Editing a minibinder against an anti-sigma factor antagonist

The target was an anti-sigma factor antagonist from Nonomuraea solani, possibly a single domain of it. All structures and outcomes here were computed, and none came from an assay.

Target sequence: MQLTGDLDVTSTETLHEAIEAVLVGRPSAIEVDMADLRFCDSCGLRALLQAQRRTGGAGAALHLSHVHGPLERVLTITQLDEAFTIDVPPPVS

Starting design: SREKVLAKLDSLLREVKAYKKAGLPVDEELANKFKEIIEKASEEDREEVRFKFIDKLMKILNA

In silico complex, binder last:
Amino acid sequence: MQLTGDLDVTSTETLHEAIEAVLVGRPSAIEVDMADLRFCDSCGLRALLQAQRRTGGAGAALHLSHVHGPLERVLTITQLDEAFTIDVPPPVS
Amino acid sequence: SREKVLAKLDSLLREVKAYKKAGLPVDEELANKFKEIIEKASEEDREEVRFKFIDKLMKILNA
């Protein structure tokens, strides 16, 4: 599934609905592609953690791909990257 | 102790502001400092203090 625009209080319901729809197929893993995500705040991050809890309870691994920008920095600094499976290793340039 | 942890995290937020303004890519150093500070909080308090820090940190980095 792909995220675009803003991940915040206005979009958390849409995220949860998308997760529930994907879980109907009983997948072993769900990829959340963030390449086109333009903004994420603390409400958005809480929604991702709730999605992690929901998918884990359903037996599905939640993978975050193309994590970038302020969200990537926050995950690294606060060590919340350990709570997710991030498909791209920490940036080495 | 909770209040002391929050005060140390506020000091770290000032470092983040300074590093962002200077264009310094020191996220691993900041992560190490955060880890040392958060480990001083009780396990019960860690989620609350982490998310208070995240809220402020996101505002700084999104600015």

The 63-residue binder lay with its third helix across a largely nonpolar patch of the target. Along that helix, F53, I54, L57, M58 and L61 covered target residues including L45, P70, V74, I77 and T78, while F51 rested on target R46 and L49. From the second helix, L30, A31 and F34 closed around target I77 and T78. Polar contacts bordered this core, among them salt bridges from binder D27 to target R73 and from binder E47 to target R53.

Each candidate was made from, and compared with, the best design so far, called the reference. The starting design held that role first.

1. L30E, F34I and E47Q were predicted to weaken affinity greatly. In the reference, these binder positions had covered target I77 and T78 and paired with R53, but the candidate could not be placed reliably. A charge beside nonpolar I77, a lost aromatic ring and a lost salt bridge could each have contributed.

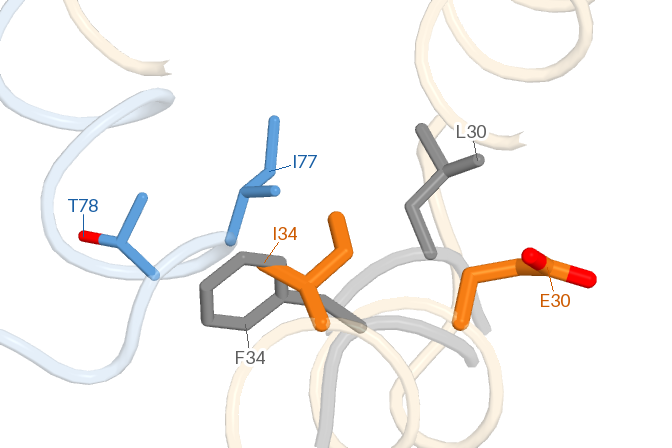
Binder edits F34I and L30E near target I77 and T78, with old side chains gray, new ones orange and target residues blue. The close-ups each come from a single predicted structure, whose polar contacts are dashed; the text goes by what most predictions agree on, which may be fewer bonds.

2. With A7G and F51M, the binder was expected to bind much as before, so the reference stayed. Position 7, in the first helix, made no lasting target contact either way. Binder M51 kept target R46 but gave up L49, suggesting that a flexible nonpolar chain could stand in for the ring.

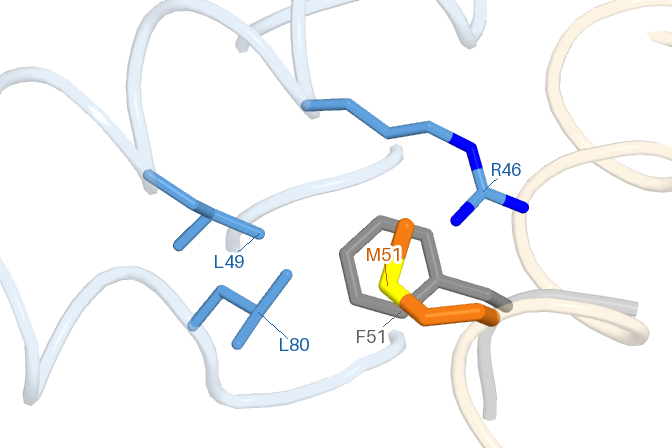
Binder edit F51M beside target R46, L49 and L80.

3. Given I54L and M58N, the binder was predicted to bind worse. Its L54 kept all of isoleucine's partners and added target S42. Its N58 hydrogen-bonded to the backbone of target C40 but lost methionine's packing on C40, D41 and V74. That bond probably did not repay the lost packing, though contacts with target I77 and P70 also thinned elsewhere.

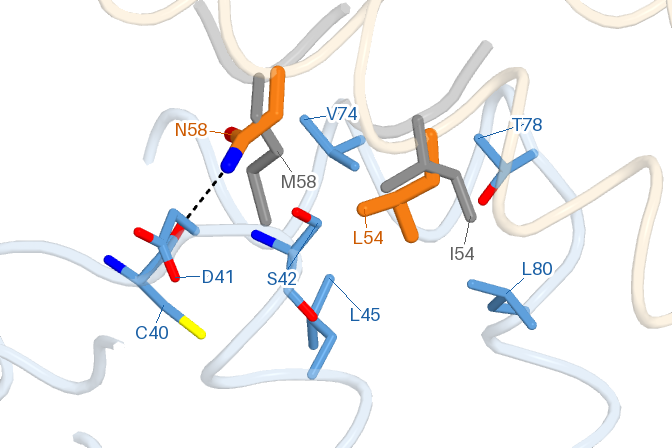
Binder edits I54L and M58N among target C40, D41, L45 and V74.

4. L30M and N62D lowered the predicted affinity. Binder M30 still met target I77, whereas D62 kept target F39 but lost P70 and the hydrogen bond to C40's backbone. Unlike asparagine, a charged aspartate side chain cannot donate a hydrogen bond, which may explain the decline.

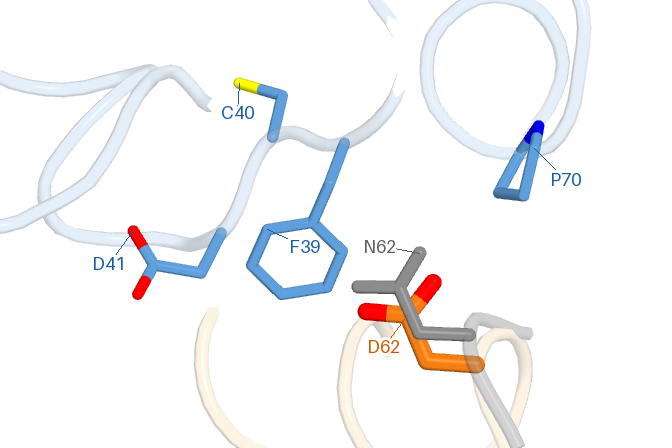
Binder edit N62D near target F39, C40 and P70.

5. With L30F and I54V, the binder was expected to bind more avidly, and both edits entered the reference. Binder F30 stayed on target I77, while the smaller V54 kept V74 and T78 but released L45 and L80. Binder F34 now reached target I77, and F51 reached L80. In the binder's loop, D27 lost its salt bridge to target R73 as V26 gained a backbone hydrogen bond to it. Enlarging one side chain while shrinking another may have let the helices settle more snugly.

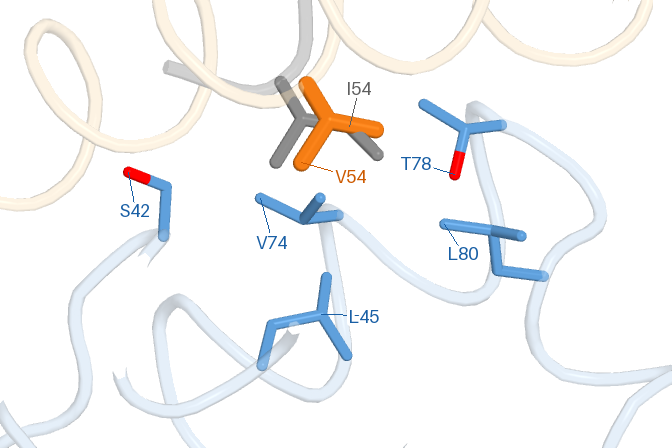
Binder edit I54V among target L45, V74, T78 and L80.

6. Given E3F, V26I and M58F, the binder was predicted to bind better, and this candidate became the reference. Binder F3 had no lasting target contact, and I26 held target R73 as valine had. Where M58 had touched target D41, L45 and V74, F58 also reached C40, S42, P70 and L71. A broad nonpolar ring filling the space between the target's loop and helices was the likeliest cause, although that edit was never tested alone.

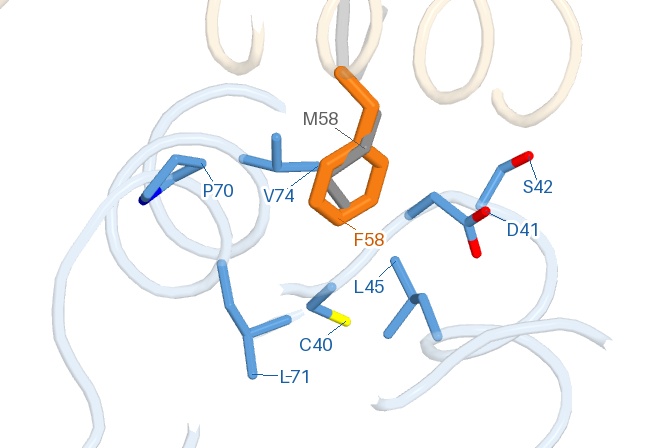
Binder edit M58F among target C40, L45, P70, L71 and V74.

7. A31V, L57F and F58R sharply reduced the predicted affinity. Binder R58 traded all of phenylalanine's partners for target F39, perhaps because its charge resisted burial. Binder V31 gained target T76 but lost the backbone hydrogen bond to Q79, and F57 added R73. The vacated site at position 58 seemed the largest cost.

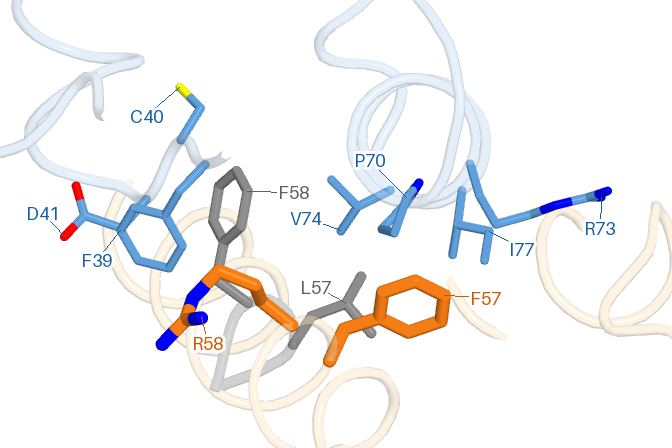
Binder edits F58R and L57F near target F39, R73, V74 and I77.

8. With V54D and L57A, the binder was expected to bind far less avidly, and no dependable pose emerged. Both original side chains had rested on target V74, with V54 also on S42 and T78 and L57 on I77. Aspartate would have brought a charge into this core, and alanine would probably have left a gap.

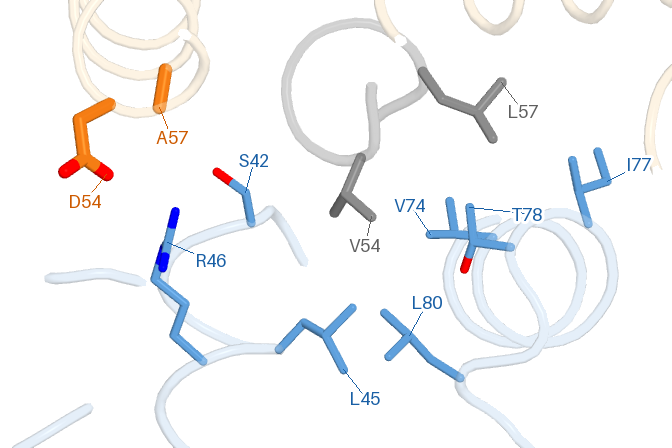
Binder edits V54D and L57A, laid onto the reference's pose, near target V74, I77 and T78.

9. Given F53Y, L57Y and F58Y, the binder was predicted to bind much worse, and its placement became uncertain. The original residues had covered the target from L45 and L71 across to I77 and T78. Each tyrosine brought a hydroxyl that may have lacked a partner there, and position 57 also gained bulk.

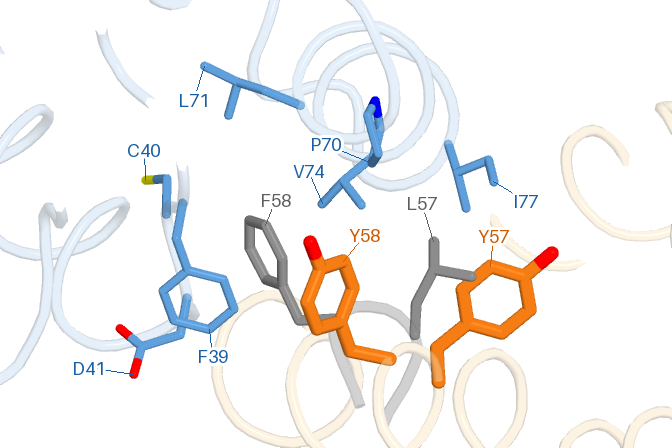
Binder edits F58Y and L57Y near target C40, L71, V74 and I77.

10. F53S, F58H and L61F caused a large fall in computed affinity. Binder S53 lost target I77 and only grazed T78, while the more polar H58 left phenylalanine's site for target F39. Binder F61 added target V74 and I77, but this apparently could not offset the packing lost elsewhere.

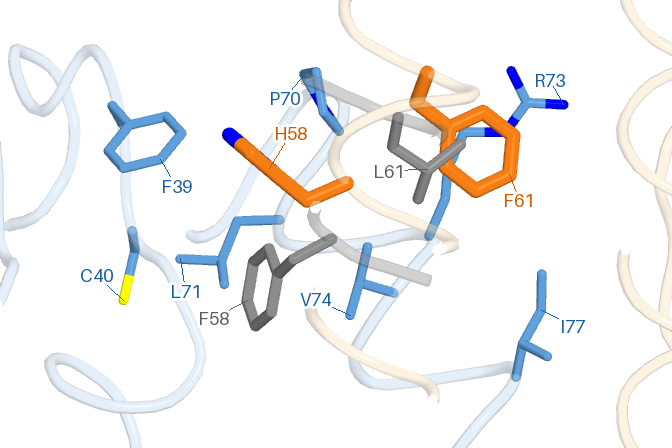
Binder edits F58H and L61F near target F39, P70, V74 and I77.

11. With F30L and R50N, the binder was expected to bind much less avidly. Restored to leucine, binder position 30 no longer held target I77. Binder R50 had hydrogen-bonded to the backbone of target T78 and lain against L80, but the shorter N50 scarcely reached either. Binder I26 also lost its bond to target R73, suggesting a wider shift in fit.

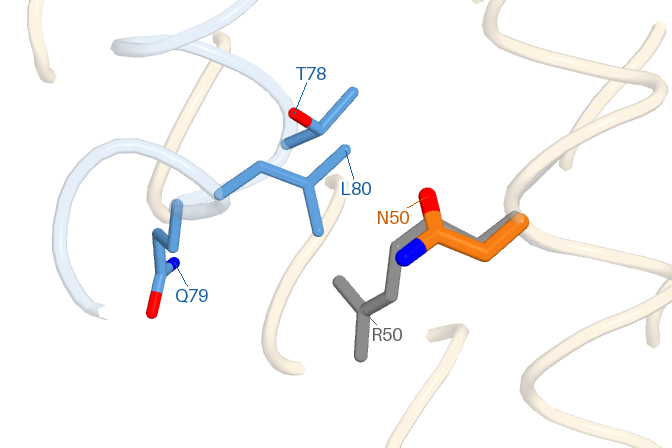
Binder edit R50N beside target T78, Q79 and L80.

12. Given K35R, L57R and L61S, the binder was predicted to bind far worse, with no trustworthy pose. Binder K35 had only brushed target Q79, so the leucine replacements were likelier causes. Arginine would have set a charge against target V74 and I77, and serine would have covered less of P70 and R73.

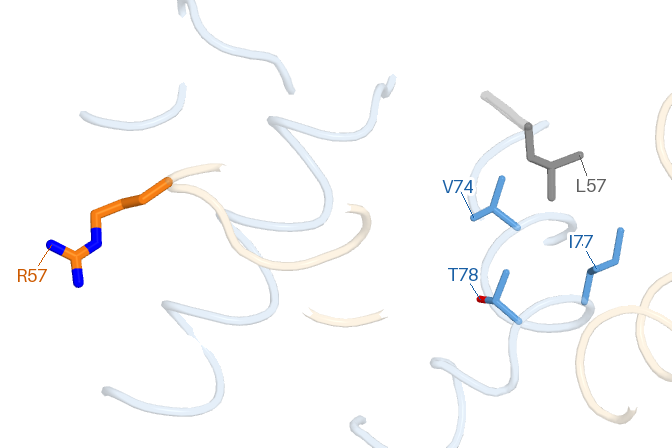
Binder edit L57R, laid onto the reference's pose, near target V74, I77 and T78.

13. D27Q and L57N greatly weakened the modelled affinity and left the pose unresolved. Binder D27 had made only glancing contact with target R73, whereas L57 had sat on V74 and I77. Asparagine is close to leucine in size, so its polarity was the more plausible problem.

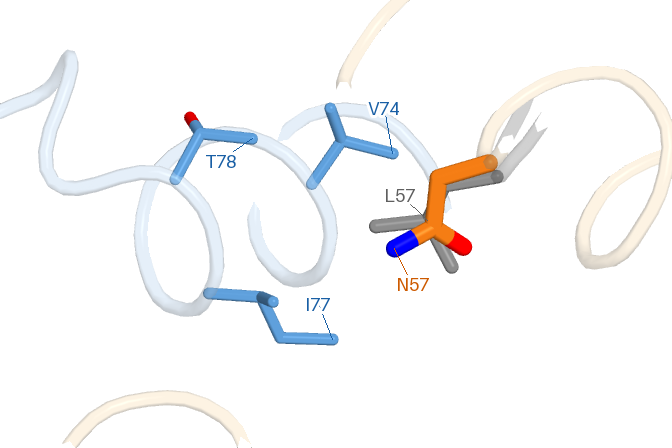
Binder edit L57N near target V74, I77 and T78.

14. With F51H, L57F and L61V, the binder was expected to bind less avidly. Binder H51 let go of target R46, L49 and L80, and V61 kept P70 but lost R73. The larger F57 added target P70 and R73, yet binder A31 lost its bond to Q79. That bond had also vanished in candidate 7, hinting that a ring at 57 might disturb the neighboring helix.

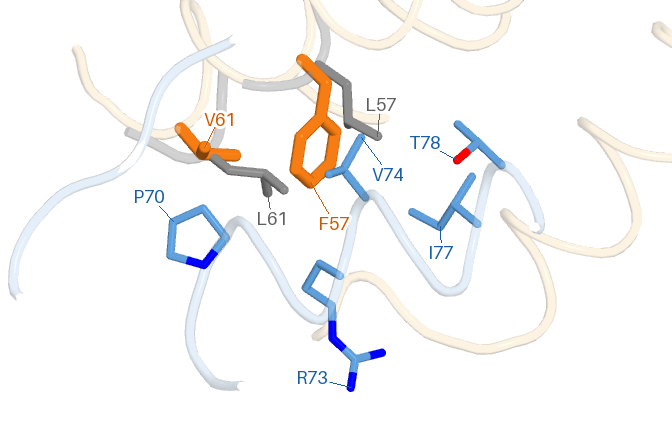
Binder edits L57F and L61V near target P70, R73, V74 and I77.

15. Given A31S and N62S, the binder was predicted to bind worse. Binder S31 kept alanine's contacts and added hydrogen bonds to target Q79 and the backbone of T76. The short S62 lost the bond to target C40 and merely skimmed F39. Because polar groups must shed water to pair up, the new bonds may have gained too little to cover that loss.

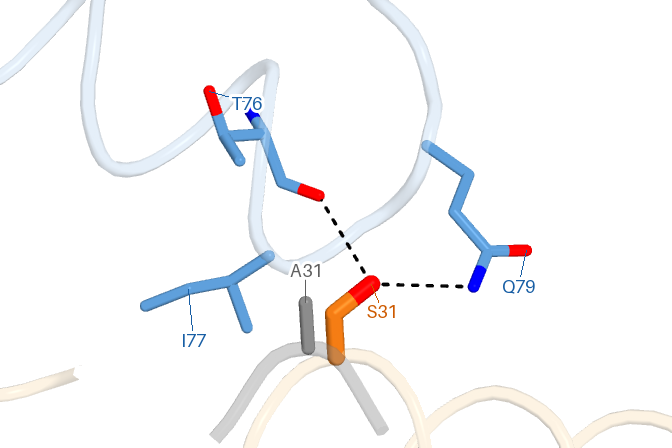
Binder edit A31S beside target T76, I77 and Q79.

16. R50I and F58R cut the predicted affinity steeply. Binder I50 still touched target L80, but its side chain could not hydrogen-bond to T78. Binder R58 reached only target F39 and D41, giving up L45, L71 and V74. Both losses echoed earlier candidates, though their shares could not be separated.

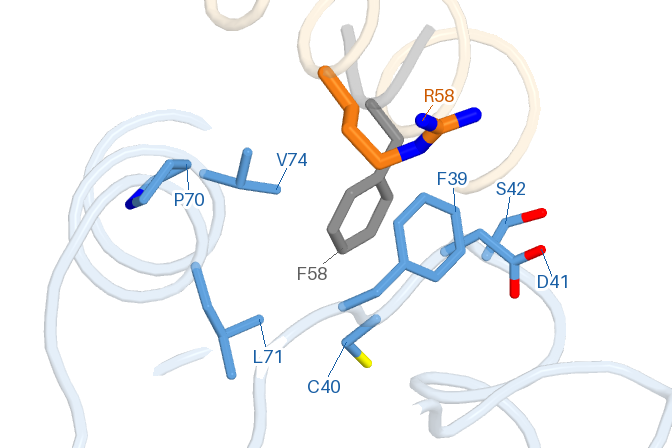
Binder edit F58R near target F39, D41, L71 and V74.

Candidate 6 was the best design overall. It carried L30F and I54V together with E3F, V26I and M58F, and was predicted to bind far better than the starting design.

Final design: SRFKVLAKLDSLLREVKAYKKAGLPIDEEFANKFKEIIEKASEEDREEVRFKFVDKLFKILNA

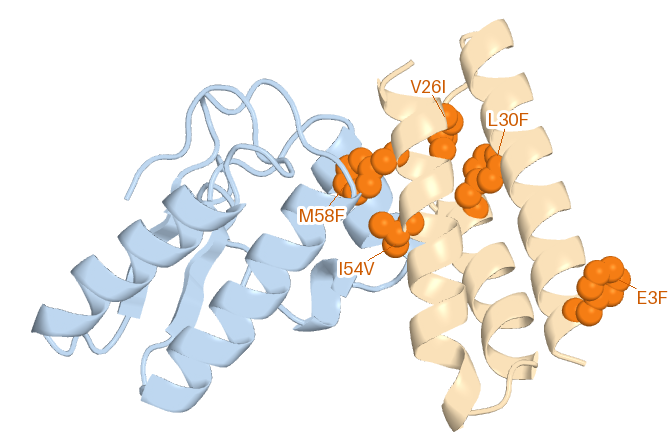
The final complex, with the target pale blue, the binder pale orange and side chains that differ from the start as orange spheres.

For this target, the predictions favored a closely fitted nonpolar face over V74, I77 and T78, supplied by binder F30, F34, F53, V54 and L57. They favored phenylalanine at binder position 58, between target C40, L45 and L71, with leucine at 61 against target P70 and R73. Binder position 51 accepted either phenylalanine or methionine.

Around that core, the favored design hydrogen-bonded to the target's backbone through R50 and N62, to target S42 through D55, and to target R73 and Q79 through the backbones of I26 and A31. Since edits always came in groups, each preference remained an inference. On that footing, the predictions argued against charged or polar side chains at binder positions 53, 54, 57 and 58, against enlarging or shrinking L57, and against giving up the hydrogen bonds of R50 and N62, even when new contacts appeared elsewhere.